# Side-chain changes in a minibinder against dephospho-CoA kinase

Target, dephospho-CoA kinase from the Terrabacteria group: MYVIGLTGGIASGKSTVSEILRSLGATIIDADAITRELQSPGSEALREIQEAFGDDIILPDGTLDRRKLGRVVFSSERSRHILDSIIHPRVIGRTKEILKELAQSAPGKSPVAVAVVDAPLLLEAGADAVVDEVWVVALPRDQQAERLMKREGYSAEEAFSRIDSQMPLEEKEKRADRVIDNSGTPEETKEQVFTLWRSLERRLSSPSRNSPA

Starting binder, 93 residues: GDDEDRELRRAFRRVNRAFIAVFIELVEVHEALAEDSDDEELKAEYERLDERLRELYIELDEIHDELDDDEEAEELLDSIWDLMIAFLALSSR

Backbone model:
């Protein structure tokens, strides 16, 4: 099974690209489920975090106080290492379970799965342990703002504030294996995806599996 | 009042952008250290940037407390959580 990590910036159009890939035979999965588990009341991860950092890290409703944990993480490298030792096994382990389930359940499906990721986690989280290559859906900053204003009713100031408070799309592009430019017509986006898909099919039909370059 | 909240939101947005910029620099230094792990100048820069991130995060948290239940501030802090998770995963390599 070949796994593409699909990411992009806010309002960049990942859903458009994932839909095209689905129509080409790819299985689409939501890779953000792992971080939701970390925040669940009563989870083993949350209990271990509480044991390591104290009861103050838990809100009265039993959920993780993300602000206080951020203070801990950004306060010392030692605290980051402790937290990582709790989180890393679950991030990698759960992702591998999802991929194993897909591989077992899909006789006759395309050998390509697409992990859709909303955050920079995939690019900075050691994606090579989980995905074979990373594709980024790119959209110019002004078009991201326009879409946010239309979709959410934001003012221009609010839209740009949200865009500028995320990892810049340019940083994701620098680390991606492929970039899909979604600034043009839907047909132009579709043609780029088709070109990348045909290239991928050729690589997968070779005697050896292609390694990320 | 409304003027005070408006100024606090501007300050929050300004500090948030600075946090993201420093985070990007830290990732670049981390990647450079993966290529040359013995570079003492890069190690010193990593520690300086790490301390700067801490200072900026504390400032964000303090402004957020004054804004109390502000929807924009909550959403911006959520994006920093995502960066924290990504940064932790880098350290596992």
């Amino acid at each position: 099974m070949y796994v593409i990590g699909l990411t992009g910036g806010i309002a960049s159009g990942k859903s458009t690209v994932s839909e095209i890939l689905r129509s080409l035979g790819a299985t689409i999965i939501d890779a953000d489920a792992i971080t939701r588990e970390l925040q669940s009341p009563g989870s083993e991860a949350l209990r271990e975090i509480q044991e390591a950092f104290g009861d103050d890290i838990i809100l009265p409703d039993g959920t993780l106080d993300r602000r206080k944990l951020g203070r801990v993480v950004f306060s010392s490298e030692r605290s980051r290492h402790i937290l990582d030792s709790i989180i890393h096994p679950r991030v990698i382990g759960r992702t591998k379970e999802i991929l194993k389930e897909l591989a077992q359940s899909a006789p006759g499906k395309s050998p390509v799965a697409v992990a859709v990721v909303d955050a920079p986690l995939l690019l900075e989280a050691g994606a090579d342990a989980v995905v074979d290559e990373v594709w980024v859906v790119a959209l110019p900053r002004d078009q991201q703002a326009e879409r946010l204003m239309k979709r959410e009713g934001y003012s221009a100031e609010e839209a740009f504030s949200r865009i500028d408070s995320q990892m810049p799309l340019e940083e994701k592009e620098k680390r991606a294996d492929r970039v899909i430019d979604n600034s043009g017509t839907p047909e132009e986006t579709k043609e780029q995806v088709f070109t990348l898909w045909r290239s991928l099919e050729r690589r997968l039909s070779s005697p050896s599996r292609n390694s990320p370059a | 009042g409304d003027d005070e909240d408006r100024e606090l939101r501007r300050a929050f947005r300004r500090v948030n952008r600075a946090f993201i910029a420093v985070f990007i620099e830290l990732v670049e230094v981390h990647e450079a250290l993966a290529e040359d792990s013995d570079d003492e100048e890069l190690k010193a820069e990593y520690e300086r940037l790490d301390e700067r991130l801490r200072e900026l995060y504390i400032e964000l948290d303090e402004i957020h407390d004054e804004l109390d239940d502000d929807e924009e501030a909550e959403e911006l802090l959520d994006s920093i959580w995502d960066l924290m998770i990504a940064f932790l995963a880098l350290s596992s390599r």

The site was mostly helical. It combined nonpolar target residues such as F74, V91 and A127 with charged and polar stretches at R66–R71 and E157–S165, and the binder met it with three helices. All structures and effects on binding here were computed predictions, not measurements.

Each candidate carried one change to the binder and was compared with the reference, the best design up to that point.

## Helix 3, middle and far end

The first candidate was S79Q, at a serine that only grazed target S165 and Q166. It was predicted to outperform the starting design by a wide margin and became the reference. Q79 hydrogen-bonded to the backbone of target S165, probably thanks to its longer reach. The binder also shifted, giving its E28 a salt bridge to target R175 and its W81 a hydrogen bond to target Q39, so the gain may extend beyond the local bond.

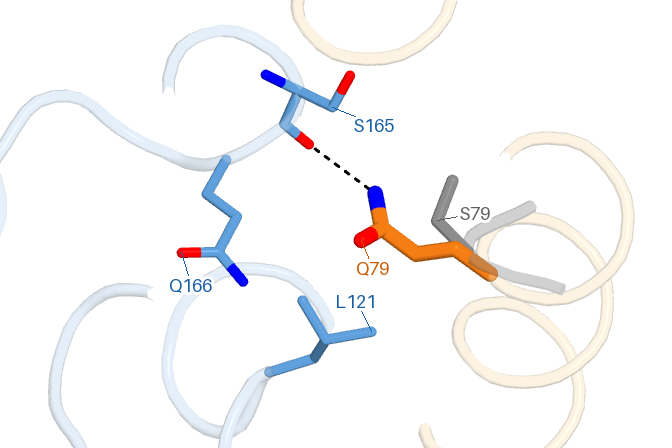
S79Q near target L121, S165 and Q166, with the old side chain gray, the new one orange and target residues blue. Each close-up shows one of several predicted models, with close polar atoms joined by dashes; the text counts only contacts that most of the models share.

L90F replaced a leucine resting against target A127. This sequence was predicted to bind more tightly and became the reference. F90 kept that contact and also reached target A31 and V91, suggesting that the larger ring filled this nonpolar patch better.

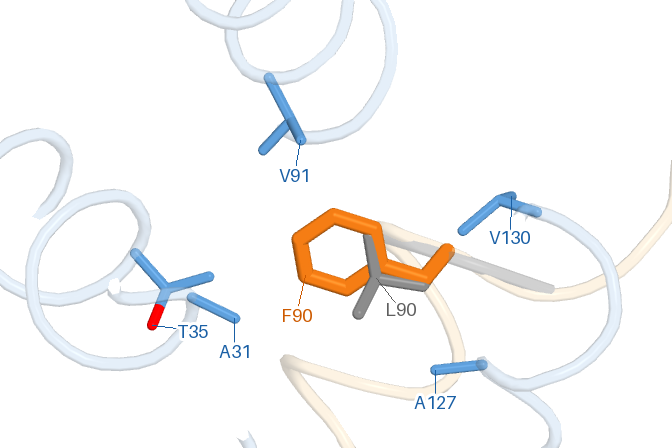
L90F among target A31, T35, V91, A127 and V130.

## Around target F74

I80L altered an isoleucine packed against target F74. The change loosened predicted binding sharply and was dropped. L80 had no consistent target contact, and binder N16 and I24 lost contacts with target S165 and E124. Leucine branches farther from the backbone than isoleucine, and that shape apparently fitted poorly here.

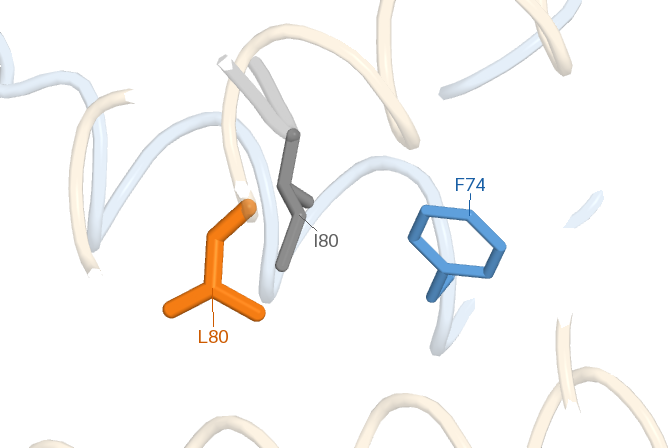
I80L beside target F74.

In helix 1, F19L replaced another residue lying against target F74. The model left the interface about as strong, and the reference stayed. L19 made no lasting contact, but binder F23 now met target F74 and may have compensated.

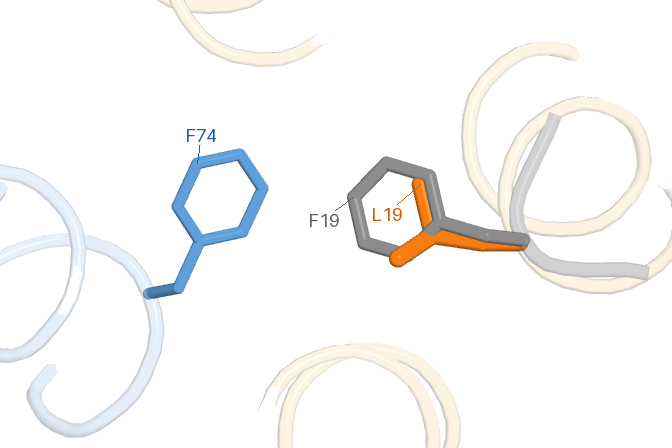
F19L beside target F74.

## Near target E157 and R162

R10K changed a helix 1 arginine that just brushed target E157. The candidate was predicted to perform like the reference and was not kept. K10 retained the charge without any persistent target contact, as might be expected at a peripheral position.

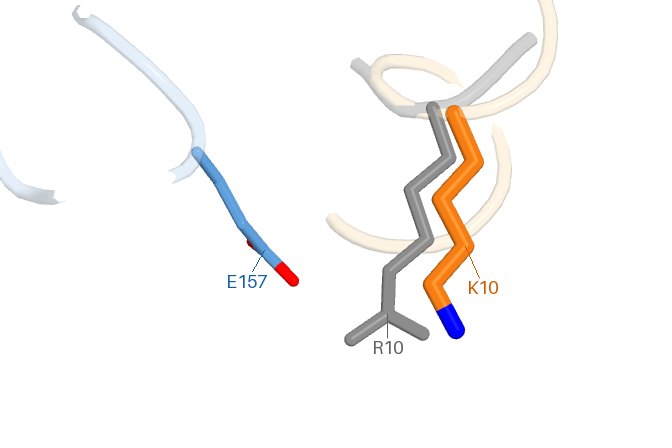
R10K near target E157.

E75L removed a helix 3 glutamate that formed a salt bridge with target R162. Predicted tightness was essentially unchanged, so the reference stood. L75 only skimmed target Y154 and R162. The bridge seemed dispensable, perhaps because exposed charges interact well with water anyway.

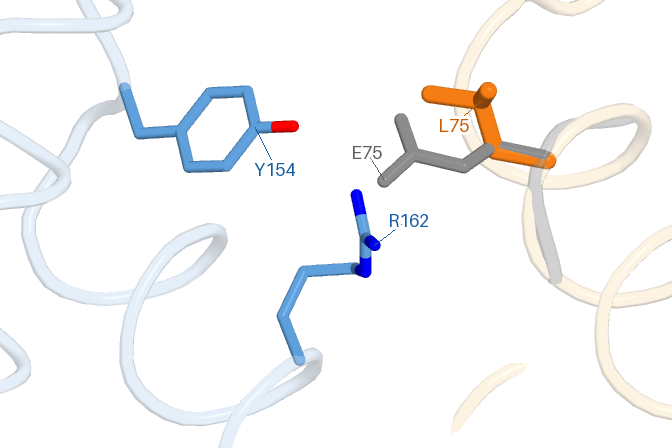
E75L near target Y154 and R162.

## Along helix 3

A89R replaced an alanine that touched target V91 and hydrogen-bonded through its backbone to target H88. The change greatly loosened modelled binding and was discarded. R89 lay against target A31 and V91, while binder F90 lost both of them and the H88 bond disappeared. The long, charged side chain probably crowded the ring out of its patch.

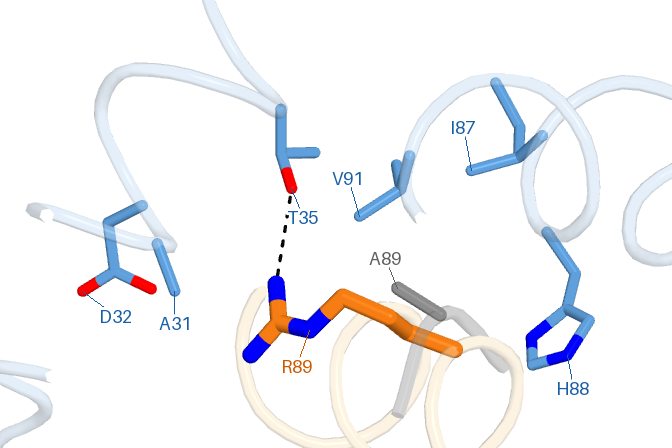
A89R among target A31, D32, T35, I87, H88 and V91.

I85L changed an isoleucine in contact with target T35. The model judged the interface equally strong, and the reference was retained. L85 touched target Q39 and I87 as well as T35. This spot seemed to accept either branching pattern, though the extra contacts brought no evident benefit.

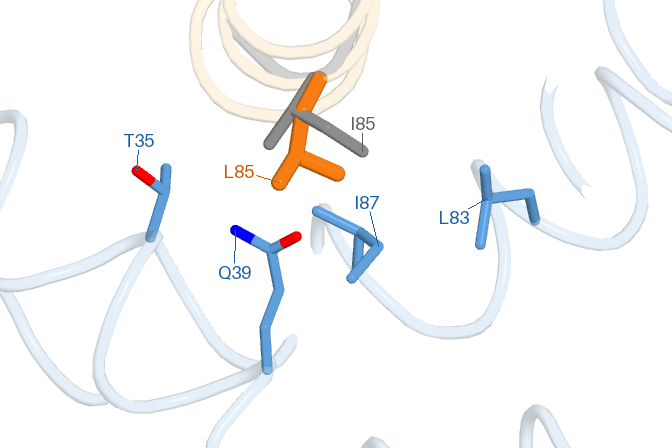
I85L near target T35, Q39, L83 and I87.

Q79N shortened the glutamine bonded to the backbone of target S165. Predicted performance matched the reference, which stayed. N79 made the same hydrogen bond, suggesting that the amide group mattered more than its exact reach.

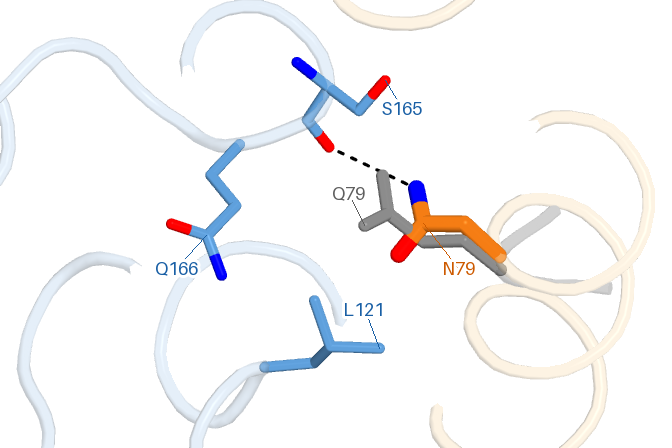
Q79N near target L121, S165 and Q166.

W81T replaced a tryptophan that hydrogen-bonded to target Q39 and covered target L64, R66, L69 and G70. The sequence was predicted to bind more loosely and was set aside. T81 still touched R66 and G70 and bonded to the R66 backbone, but reached none of the others. Lost nonpolar packing was the likelier cause, since the Q39 bond had also vanished with Q79N at no apparent cost.

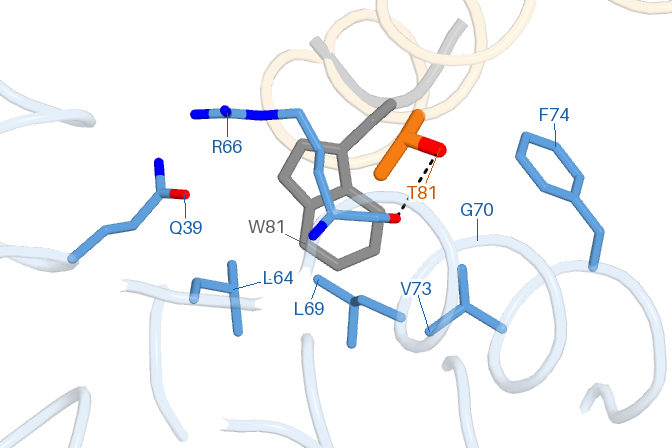
W81T among target Q39, L64, R66, L69, G70, V73 and F74.

## Charged residues at the rim

D65K reversed the charge of a helix 2 aspartate that barely reached target R71. Predicted binding was preserved, and the change was not adopted. K65 sat near the like charge of R71, but a flexible, probably solvated lysine may have felt little repulsion.

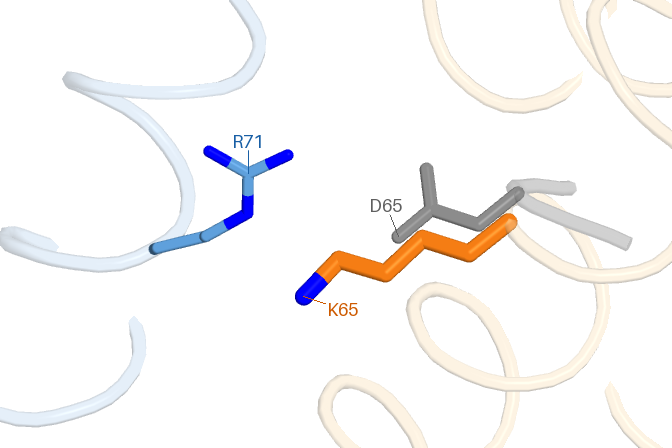
D65K near target R71.

E72L replaced a helix 3 glutamate that hydrogen-bonded to target S161 and formed a salt bridge with target R162, close to the like-charged target E158. In the model the interface kept its strength, and the reference remained. L72 packed against S161 and R162. Nonpolar contact and relief of repulsion may have offset the lost polar bonds.

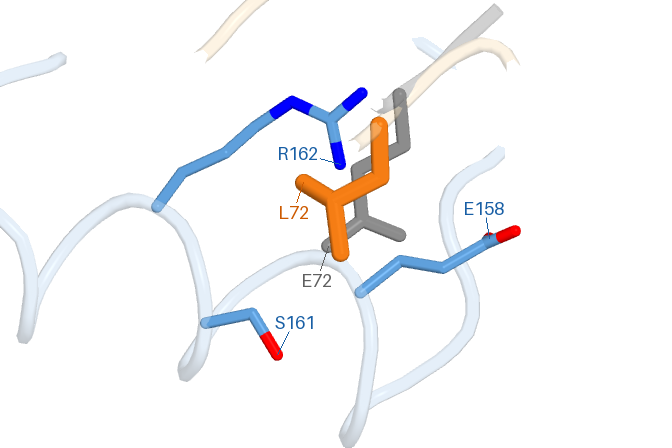
E72L near target E158, S161 and R162.

R13A trimmed a helix 1 arginine that lay along target E157 and S161, forming a salt bridge with E157. The candidate was predicted to do about as well as the reference and was not carried forward. A13 hardly touched S161, so this bridge, too, appeared to contribute little.

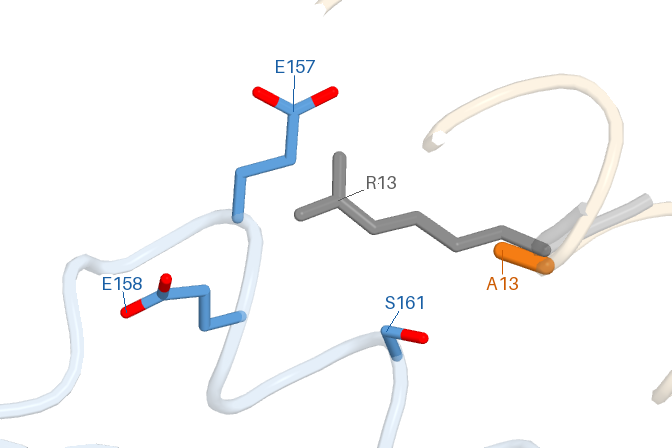
R13A near target E157, E158 and S161.

## The far end of helix 3

F90V shrank the residue spanning target A31, V91 and A127. Predicted binding was looser, and the phenylalanine stayed. V90 reached only A127, and binder A89 lost its backbone bond to target H88. Like the original leucine, valine seemed too small to span the patch.

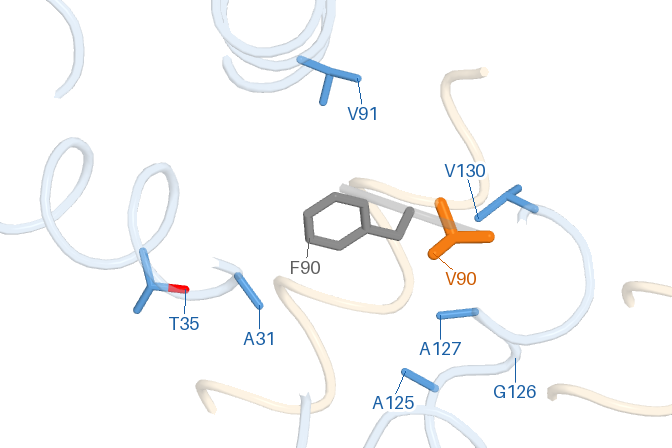
F90V among target A31, T35, V91, A125, G126, A127 and V130.

## Near target S75 and R67

R54K changed a helix 2 arginine resting on target S75. Modelled binding held steady, and the reference was kept. K54 made the same contact, which either long, basic side chain could apparently supply.

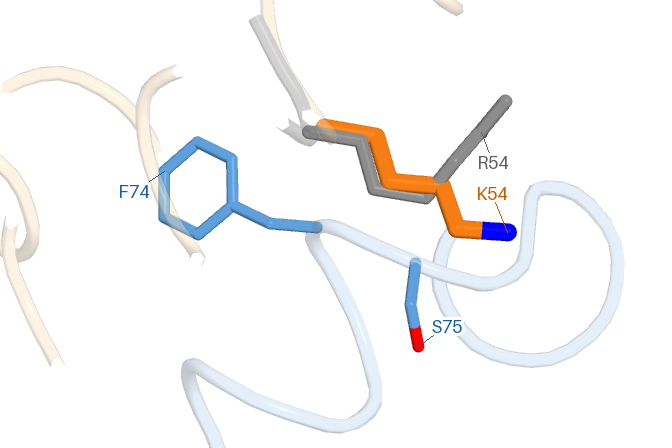
R54K near target F74 and S75.

E74A truncated a helix 3 glutamate whose backbone hydrogen-bonded to target R67. The predicted interface was about as strong as before, and the change was not taken up. A74 had no stable target contact, suggesting that neither the bond nor the acidic side chain was essential.

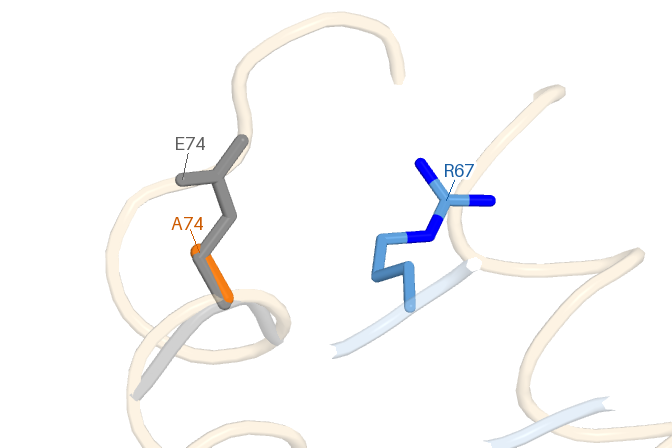
E74A near target R67.

## What this target wants from a binder

The best design combined S79Q and L90F. It was predicted to bind far better than the starting design, with a confidently modelled interface.

Final binder: GDDEDRELRRAFRRVNRAFIAVFIELVEVHEALAEDSDDEELKAEYERLDERLRELYIELDEIHDELDDDEEAEELLDQIWDLMIAFLAFSSR

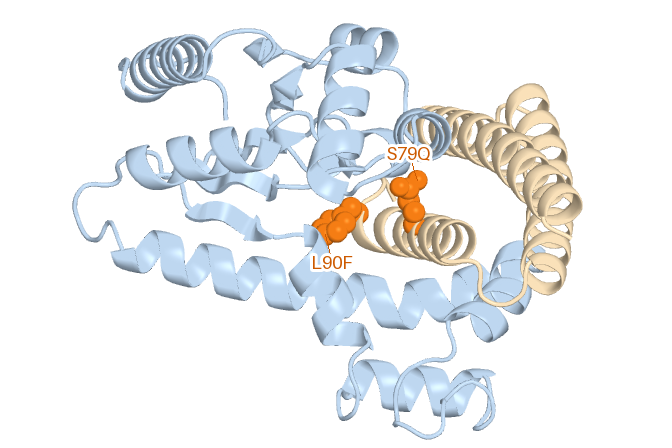
The final complex, with the target pale blue, the binder pale orange and side chains that differ from the start shown as orange spheres.

The predictions placed the decisive binder positions on helix 3. They favored an amide at 79, glutamine or asparagine, bonded to the backbone of target S165, and isoleucine at 80 against target F74. They also favored tryptophan at 81 over target L64, R66, L69 and G70, and phenylalanine at 90 across target A31, V91 and A127, with a small alanine beside it at 89.

They argued against smaller side chains at 81 or 90, arginine at 89, and even the conservative swap to leucine at 80. Binder positions 19 and 85 tolerated leucine. The charged binder positions 10, 13, 54, 65, 72, 74 and 75 each accepted the single change tried. Overall, the predictions favored well-fitted nonpolar packing and a hydrogen bond to the target backbone over any individual salt bridge tested.